# Recognizing a mixed surface: a small binder on the endoribonuclease YbeY

Some protein surfaces offer a binder a clean greasy pocket. This one does not. The site on YbeY from *Jonquetella anthropi* sets leucines, prolines, a phenylalanine and two tryptophans among acidic side chains, exposed strand backbone and a cluster of histidines. A binder must bury nonpolar surface without stranding charges, and must satisfy backbone groups along the way. YbeY is a bacterial enzyme involved in ribosomal RNA processing. Every structure and every outcome described here is a model's prediction, not a laboratory measurement.

The target, which may be one domain of the full protein: MKVSLAWEKSEAGGLLEEWLASHQGDLSCVLEELYRENFPESSGWDELEISLQFLDEEAMAALNGQYRGENRPTDVLSFPLWENDGHLELPPAGGVLPLGDLVFCRPVLDANAAAAGTSVQSELALLLAHGALHLIAWDHDTEERRAAMWAVQERYRQRILERAGACVKEG

The binder is a 64-residue miniprotein. The starting design: MKKLIYIERRKNNTAYIYEYEDGSFEAEVIIEGVRFILRGKTIHTIMKFAESYLVRAKKIKAKI

Here is the predicted structure of the unmutated complex.
């Protein structure tokens, strides 16, 4: 099973879009490992596809308001296609499965990275792993589920940075 | 360059299907004013993706 990342080029992501383009293969490989370990049903498909988008603050605030009732930008919104009430309702296996969309807001990522004392690439890596888990119906609505999700997303953030960071140390 | 080859509508939601010169495809799916951009290598794949979004539109929720 392969993972593919698809996105529309925009001005909103800036250098993060260049980073994604430069490391798309490494990111795909790490996400394949994530899904192989955490999504056993994935063996039924040849390919999983994740759609990525970058929005500016105004567009993100509008999206967040529409879907979550909060007219404020946030760093990421995940749109799992196959979740219903906390469970996956997958189509018949075979071929390519679109998992859904991850939508990022770079200015919020920049602010969050600065507050955490990390690079913006490290923050995006964390949110990629976080969003990838949401797309298979993981959530953090209980303490136990939050701890499990945080542990996995942190492990995969580090794997992304090890592969991508080893090729490009700064951007 | 891409060209529009198909439009599918369900209620107030629309999918625009494009073909690129290299033979790949794109779906621009509009769900209640929000754009979702999907890519696919075959017309069958991209039509399956677009239909999945249109059929499941009311079940799509945002997670933070």

In the starting design, binder strand 4 (V34 to I37) runs beside the target's S51 and Q53. Helix 1 carries F49, S52, Y53 and R56 toward target residues L81, W82, V96 and P98. The C-terminal tail, ending in K63 and I64, reaches target residues S78, H130, H134 and H140. Each design below is compared with the current lead, which at first is this starting design.

## The helix beside L81 and W82

The first design carries a single edit, S52→A, in the middle of helix 1. The likely effect of S52→A is that binding gets stronger, and the design becomes the current lead. S52 rests on the target's W82; A52 touches both L81 and W82. Alanine lacks serine's hydroxyl, so a plausible reason is that it sits more comfortably against these two nonpolar side chains.

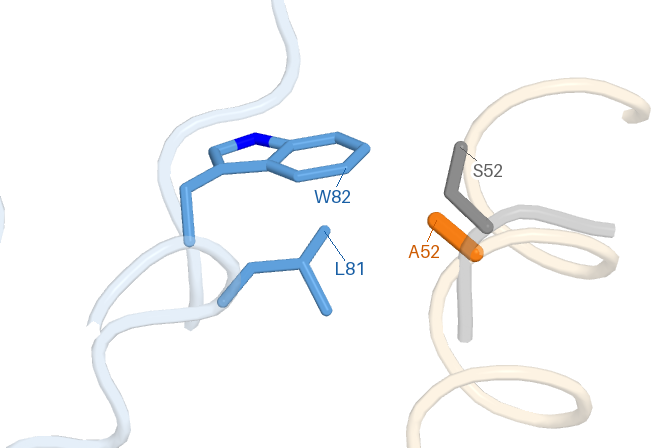
Close-up of S52→A beside target residues L81 and W82, with the old side chain in gray, the new one in orange and the target in blue. Each close-up shows one of several predicted models, with close polar atoms joined by dashes; a bond that most other predictions lack is treated as absent in the text.

## The outer strand and the turn that follows it

The next design joins Y20→N, on strand 2, with R39→I, on strand 4. What Y20→N + R39→I does to binding, in the prediction, is strengthen it, and both edits are carried forward. Residue 20 has no steady contact with the target before or after. At position 39, the arginine lies along the target's W7, while the isoleucine rests on A6. Isoleucine brings no charge that needs a partner, which may suit this nonpolar patch. Elsewhere, the side chain of the binder's R56 gains a hydrogen bond to the backbone of W82. The edits arrive together, so neither can be credited alone.

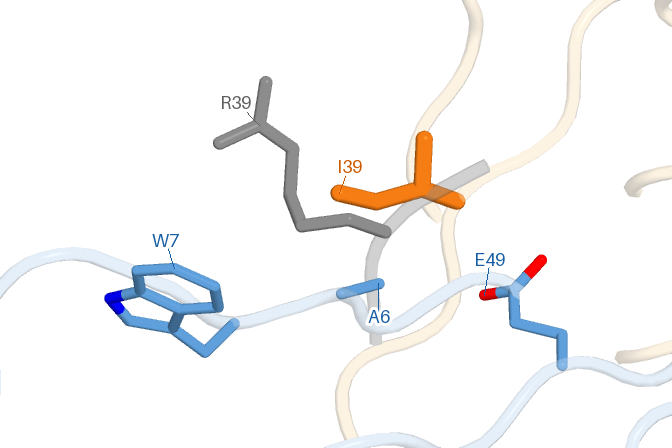
Close-up of R39→I near target residues A6, W7 and E49.

Just along the chain, the following design combines L38→V, on strand 4, with K41→N, in the loop after it. L38→V + K41→N likely makes the binder, relative to the current lead, a tighter binder, and this pair too is kept. L38 has only a glancing contact with the target's S51, whereas V38 rests on D101. K41 comes close to E47 without engaging it firmly. N41 does much more: its side chain hydrogen-bonds to the backbone of L5 and to E49, its own backbone bonds to E49, and it touches A6. A short polar amide plausibly suits this mixture of backbone and acid better than a long lysine. There are small losses, including the R56 bond to the W82 backbone, and the separate shares of the two edits remain unknown.

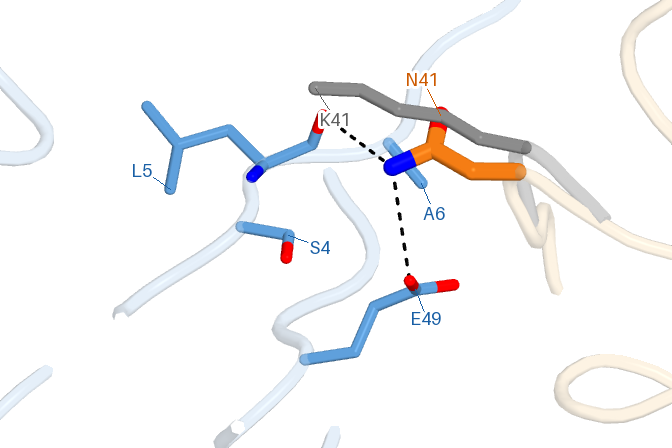
Close-up of K41→N near target residues S4, L5, A6 and E49, with the old binder laid onto the new pose.

## The helix's aromatic and its arginine

The next design replaces two helix 1 residues with valine: F49→V + R56→V. The likely effect of the pair is that binding gets much weaker, so the current lead stands. In that lead, F49 lies against E49, S51, L81, P98 and G100 of the target. R56 forms a salt bridge with E89, and its side chain hydrogen-bonds to the backbone of L81 and E83. With both replaced, the model no longer settles on a reliable placement of the binder. Valine is smaller than phenylalanine and has none of arginine's charge, so the pair probably gives up both nonpolar contact and polar anchoring. Which loss matters more cannot be told from this design.

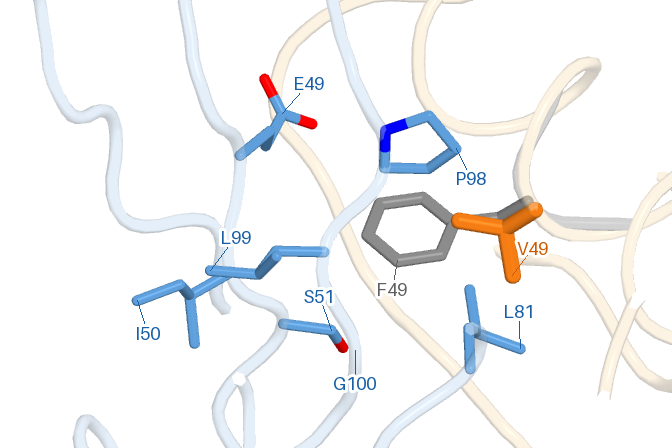
Close-up of F49→V near target residues E49, I50, S51, L81, P98, L99 and G100, with the variant laid onto the earlier design's pose.

Between those two residues lies position 52, where the next design makes the edit A52→F. What A52→F does to binding is predicted to be a large weakening, and A52 stays. The alanine touches L81 and W82. The phenylalanine keeps W82, loses L81 and adds P91 and P98, yet contacts elsewhere rearrange: I37 on the binder's strand 4 loses its backbone hydrogen bond to Q53, while K2 gains a salt bridge with E8. The likeliest reading is one of size, with a large ring crowding a place that holds a small side chain well.

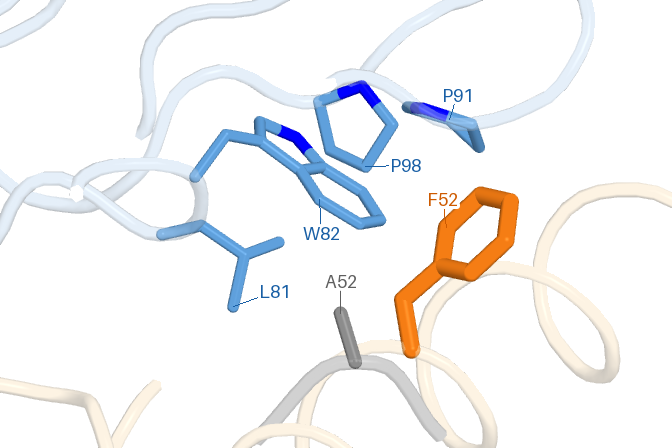
Close-up of A52→F near target residues L81, W82, P91 and P98.

## Across the strand and the start of the helix

F36→W, on strand 4, and K48→R, in helix 1, are made together in the next design. F36→W + K48→R likely makes the binder, relative to the current lead, a much looser binder, and neither edit is retained. The contacts do not explain this. F36 touches L63 in the lead, whereas W36 reaches L63, Y67, F79, D101 and V103. Position 48 keeps the same contacts as either lysine or arginine: a side-chain hydrogen bond to the backbone of V96, and P98 alongside. The larger tryptophan may fit at some cost the contacts do not show, but that is only a guess, and the edits are not separated.

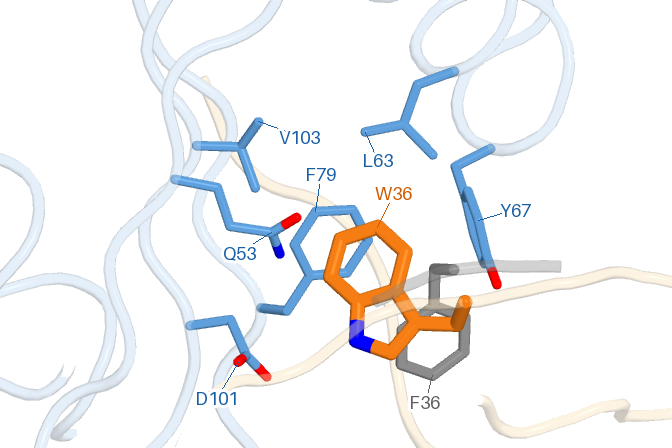
Close-up of F36→W near target residues Q53, L63, Y67, F79, D101 and V103.

## The helix facing E89 and D101

The next design tests position 56 on its own, with R56→Y in helix 1. The likely effect of R56→Y is that binding gets much weaker, and the current lead is unchanged. R56 has its salt bridge with E89, its side-chain bonds to the backbone of L81 and E83, and contact with L81 and W82. Y56 holds no steady contact with the target at all. Tyrosine has no positive charge to offer E89, which probably accounts for part of the loss. The binder's K59 also gives up its own salt bridge with E89.

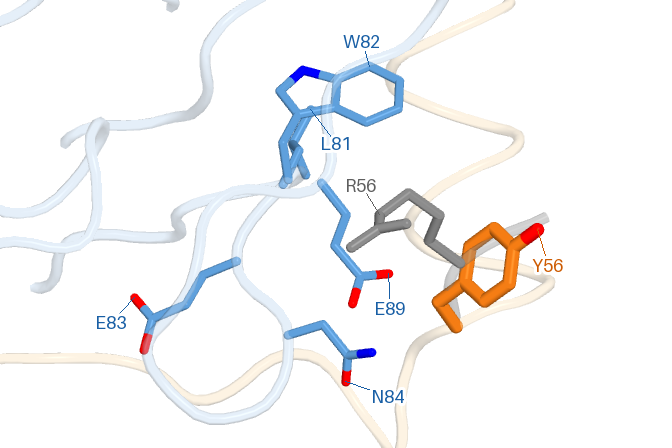
Close-up of R56→Y near target residues L81, W82, E83, N84 and E89.

One residue beyond A52, the edit Y53→L changes an aromatic side chain on helix 1 to an aliphatic one. What Y53→L does to binding, by prediction, is strengthen it, and the design becomes the current lead. On paper the edit looks like a sacrifice. Y53 touches L81 and D101 and hydrogen-bonds to D101; L53 keeps only L81. R56 does regain a bond to the backbone of W82, but F49 loses its contact with E49. The contact list does not account for the gain. Possibly a purely nonpolar side chain is simply more at ease beside L81.

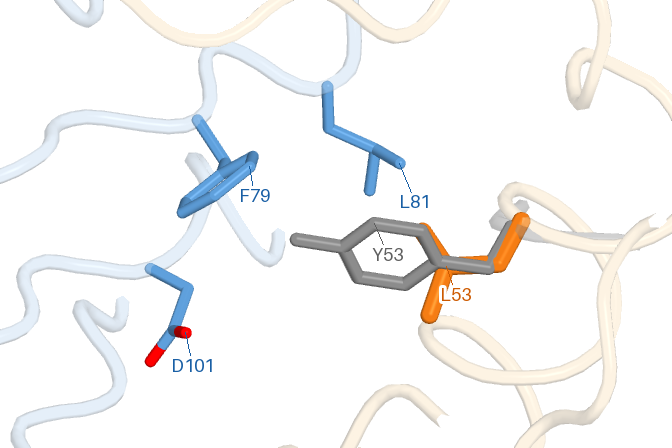
Close-up of Y53→L near target residues F79, L81 and D101.

From this new lead, the next design pairs R56→I, in helix 1, with K61→F, in the loop after it. R56→I + K61→F likely makes the binder, relative to the current lead, a much looser binder, and it is set aside. R56 now bonds to the backbone of L81, W82 and E83 and keeps its salt bridge with E89. K61 only grazes S78, F79 and P80. With both changed, the predicted placement is no longer reliable. Isoleucine can supply neither the charge nor the hydrogen bonds of arginine, a likely contributor, though the part played by K61→F is unresolved.

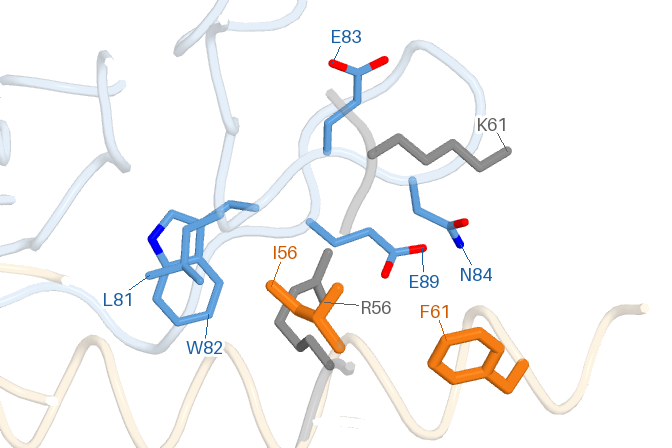
Close-up of R56→I + K61→F near target residues L81, W82, E83, N84 and E89, with the variant laid onto the earlier design's pose.

Position 52 returns with an aliphatic residue, in the edit A52→I. The likely effect of A52→I is that binding gets much weaker, so the alanine remains. I52 keeps W82 but loses L81, and the whole pose shifts. The binder's R35 gains a salt bridge with E8, while D22 loses its side-chain bond to the backbone of K9. As with phenylalanine here, the likely problem is bulk: isoleucine is not aromatic, but it is considerably larger than alanine.

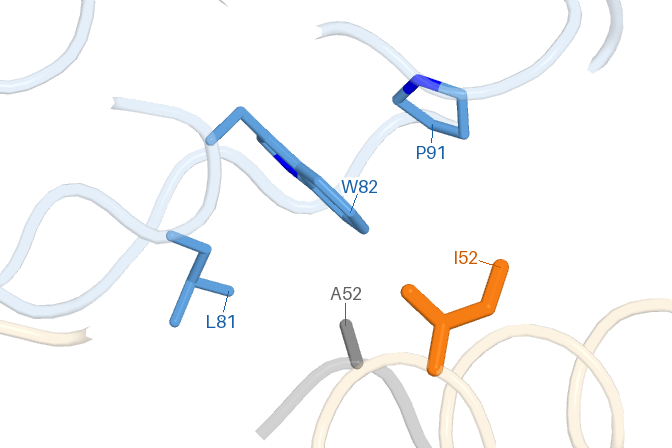
Close-up of A52→I near target residues L81, W82 and P91.

## The C-terminal tail and the central strand

The last residue of the binder is the subject of the next design, I64→V. What I64→V does to binding is, in the prediction, leave it about as it is, and the lead keeps its isoleucine. I64 touches R68 and T74, and its backbone hydrogen-bonds to H130, H134 and H140. V64 loses the contact with T74 but keeps R68 and all three backbone bonds. The two side chains are similar in size and both nonpolar, which fits the small effect.

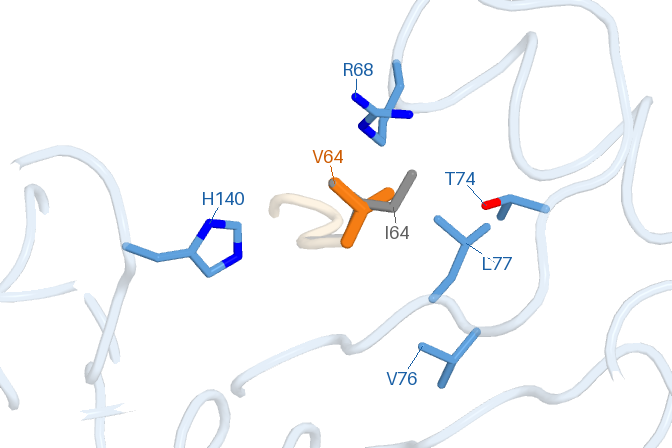
Close-up of I64→V near target residues R68, T74, V76, L77 and H140.

The same exchange is made on strand 4, as I37→V. I37→V likely makes the binder, relative to the current lead, neither tighter nor looser, and the lead does not change. Residue 37 meets the target's Q53 through a backbone hydrogen bond and side-chain contact, and both persist with valine. Much of what this position offers seems to come from its backbone.

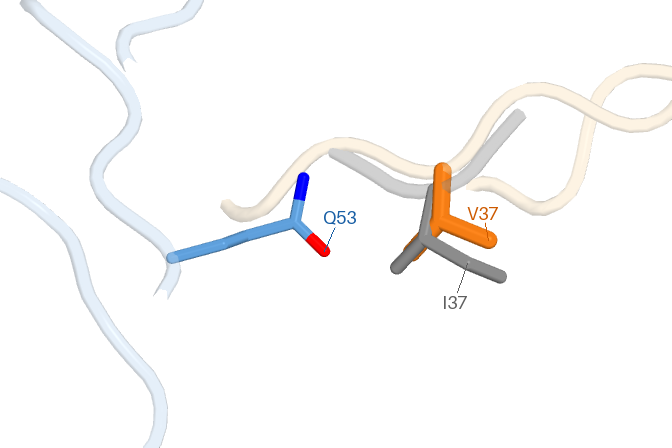
Close-up of I37→V near target residue Q53.

Next come F49→L, in helix 1, and K63→F, in the tail. The likely effect of F49→L + K63→F is that binding gets much weaker, and neither edit is adopted. F49 lies against S51, L81, P98 and G100. K63 forms salt bridges with E83 and D139, shares a backbone-to-backbone bond with S78 and touches P80 and H134. The model finds no dependable placement for the altered binder. Phenylalanine cannot replace lysine's charge beside two acids, a probable cost, but the share due to F49→L is not isolated.

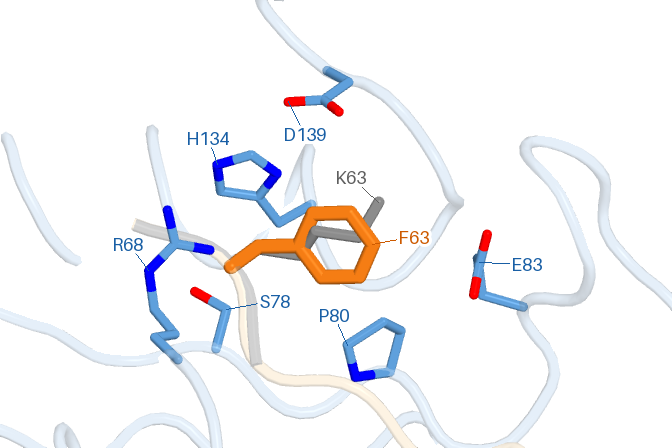
Close-up of K63→F near target residues R68, S78, P80, E83, H134 and D139.

## Helix position 53, strand position 37 and the tail

L53→F puts an aromatic ring back at helix position 53, without tyrosine's hydroxyl. What L53→F does to binding is predicted to be a weakening, and L53 is kept. Both side chains touch L81, so the direct contact does not explain the result. Around it, F49 exchanges its contact with S51 for one with E49, and I60 gains F79. Phenylalanine is bulkier than leucine, which may be enough to disturb the fit.

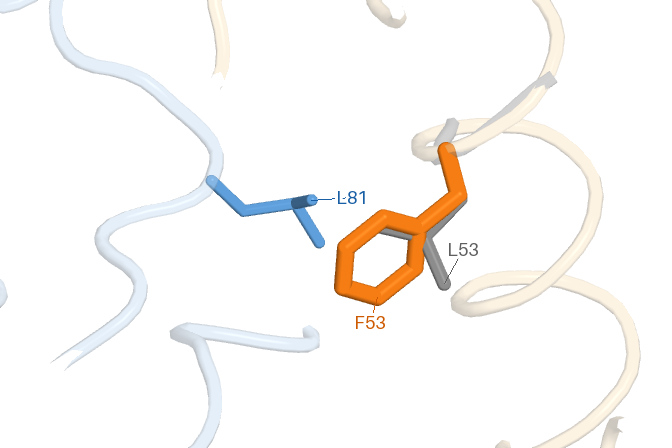
Close-up of L53→F near target residue L81.

On strand 4, I37→L offers a third aliphatic side chain at position 37. I37→L likely makes the binder, relative to the current lead, neither tighter nor looser, and the lead stays as it is. The backbone bond to Q53 and the contact with that residue both remain. Leucine, like valine, is nonpolar and close to isoleucine in size.

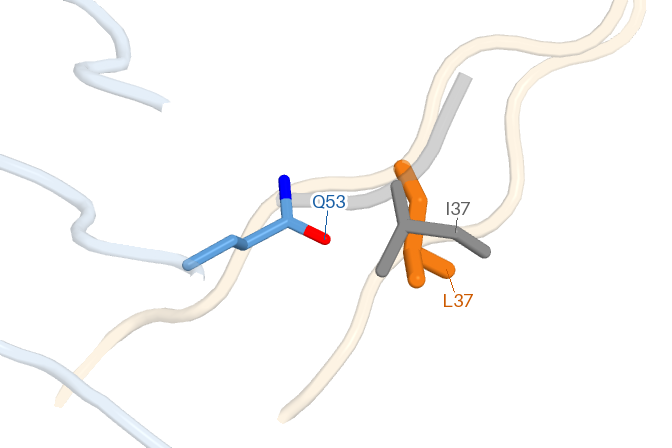
Close-up of I37→L near target residue Q53.

The next design couples F49→N, in helix 1, with I64→K, at the end of the tail. The likely effect of F49→N + I64→K is that binding gets much weaker, leaving the lead in place. N49 retains only P98 from the contacts of F49. K64 keeps its three backbone bonds to the histidines and its contact with R68, but loses T74 and brings its positive charge close to the target's R72. Lost nonpolar surface and like-charge repulsion are both plausible causes, and the pairing leaves them entangled. The pose also shifts, and I37 loses its backbone bond to Q53.

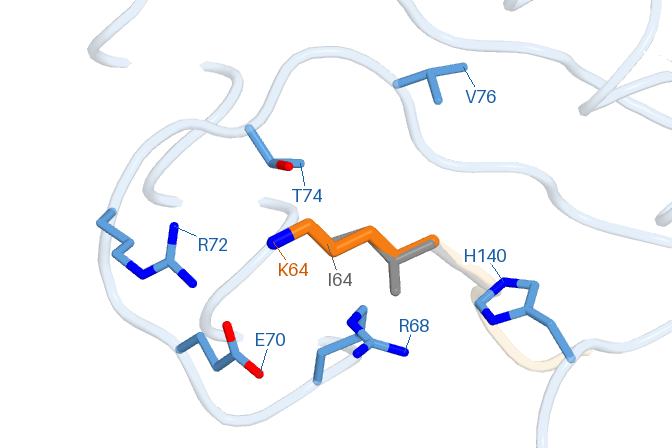
Close-up of I64→K near target residues R68, E70, R72, T74, V76 and H140.

## The assembled interface

The best design overall is the one that gained Y53→L. It carries S52→A, Y20→N, R39→I, L38→V, K41→N and Y53→L, and is predicted to bind far better than the starting design. Its sequence: MKKLIYIERRKNNTAYIYENEDGSFEAEVIIEGVRFIVIGNTIHTIMKFAEALLVRAKKIKAKI

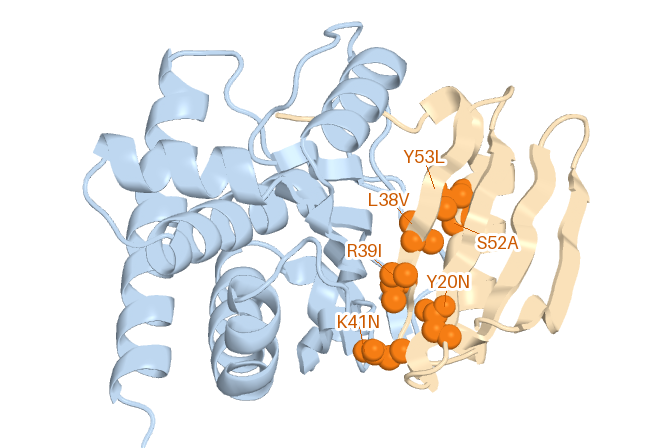
The whole final complex, with the target in pale blue, the binder in pale orange and the side chains that differ from the start as orange spheres.

## What this target wants from a binder

The predictions favor a helix that varies its chemistry from one position to the next. Position 56 wants arginine, whose charge meets E89 and whose side chain bonds to the backbone around W82; tyrosine alone costs a great deal there, and both paired replacements also fare badly. Position 52 wants something small and nonpolar: alanine is favored over serine, while phenylalanine and isoleucine are strongly disfavored. Position 53 favors leucine over either aromatic tried. Position 49 probably wants phenylalanine, since designs with valine, leucine or asparagine all do much worse, though each carries a second edit.

Along the strand, position 37 accepts isoleucine, valine or leucine equally well, provided the backbone bond to Q53 survives. Isoleucine at 39, valine at 38 and asparagine at 41 belong to favored combinations, with asparagine making the richest new contacts, but their individual worth is untested. Phenylalanine at 36 is the safer choice, again with doubt, because tryptophan was tried only alongside another edit.

In the tail, position 64 tolerates isoleucine or valine, and a lysine there risks repulsion from R72. Lysine at 63 suits the acids E83 and D139, though its replacement was never tested alone.

What the predictions advise against is bulk at position 52, loss of the positive charge at 56, and counting contacts as a substitute for fit. Tryptophan at 36 gains contacts in a design that does much worse, while leucine at 53 loses a hydrogen bond in one that does better.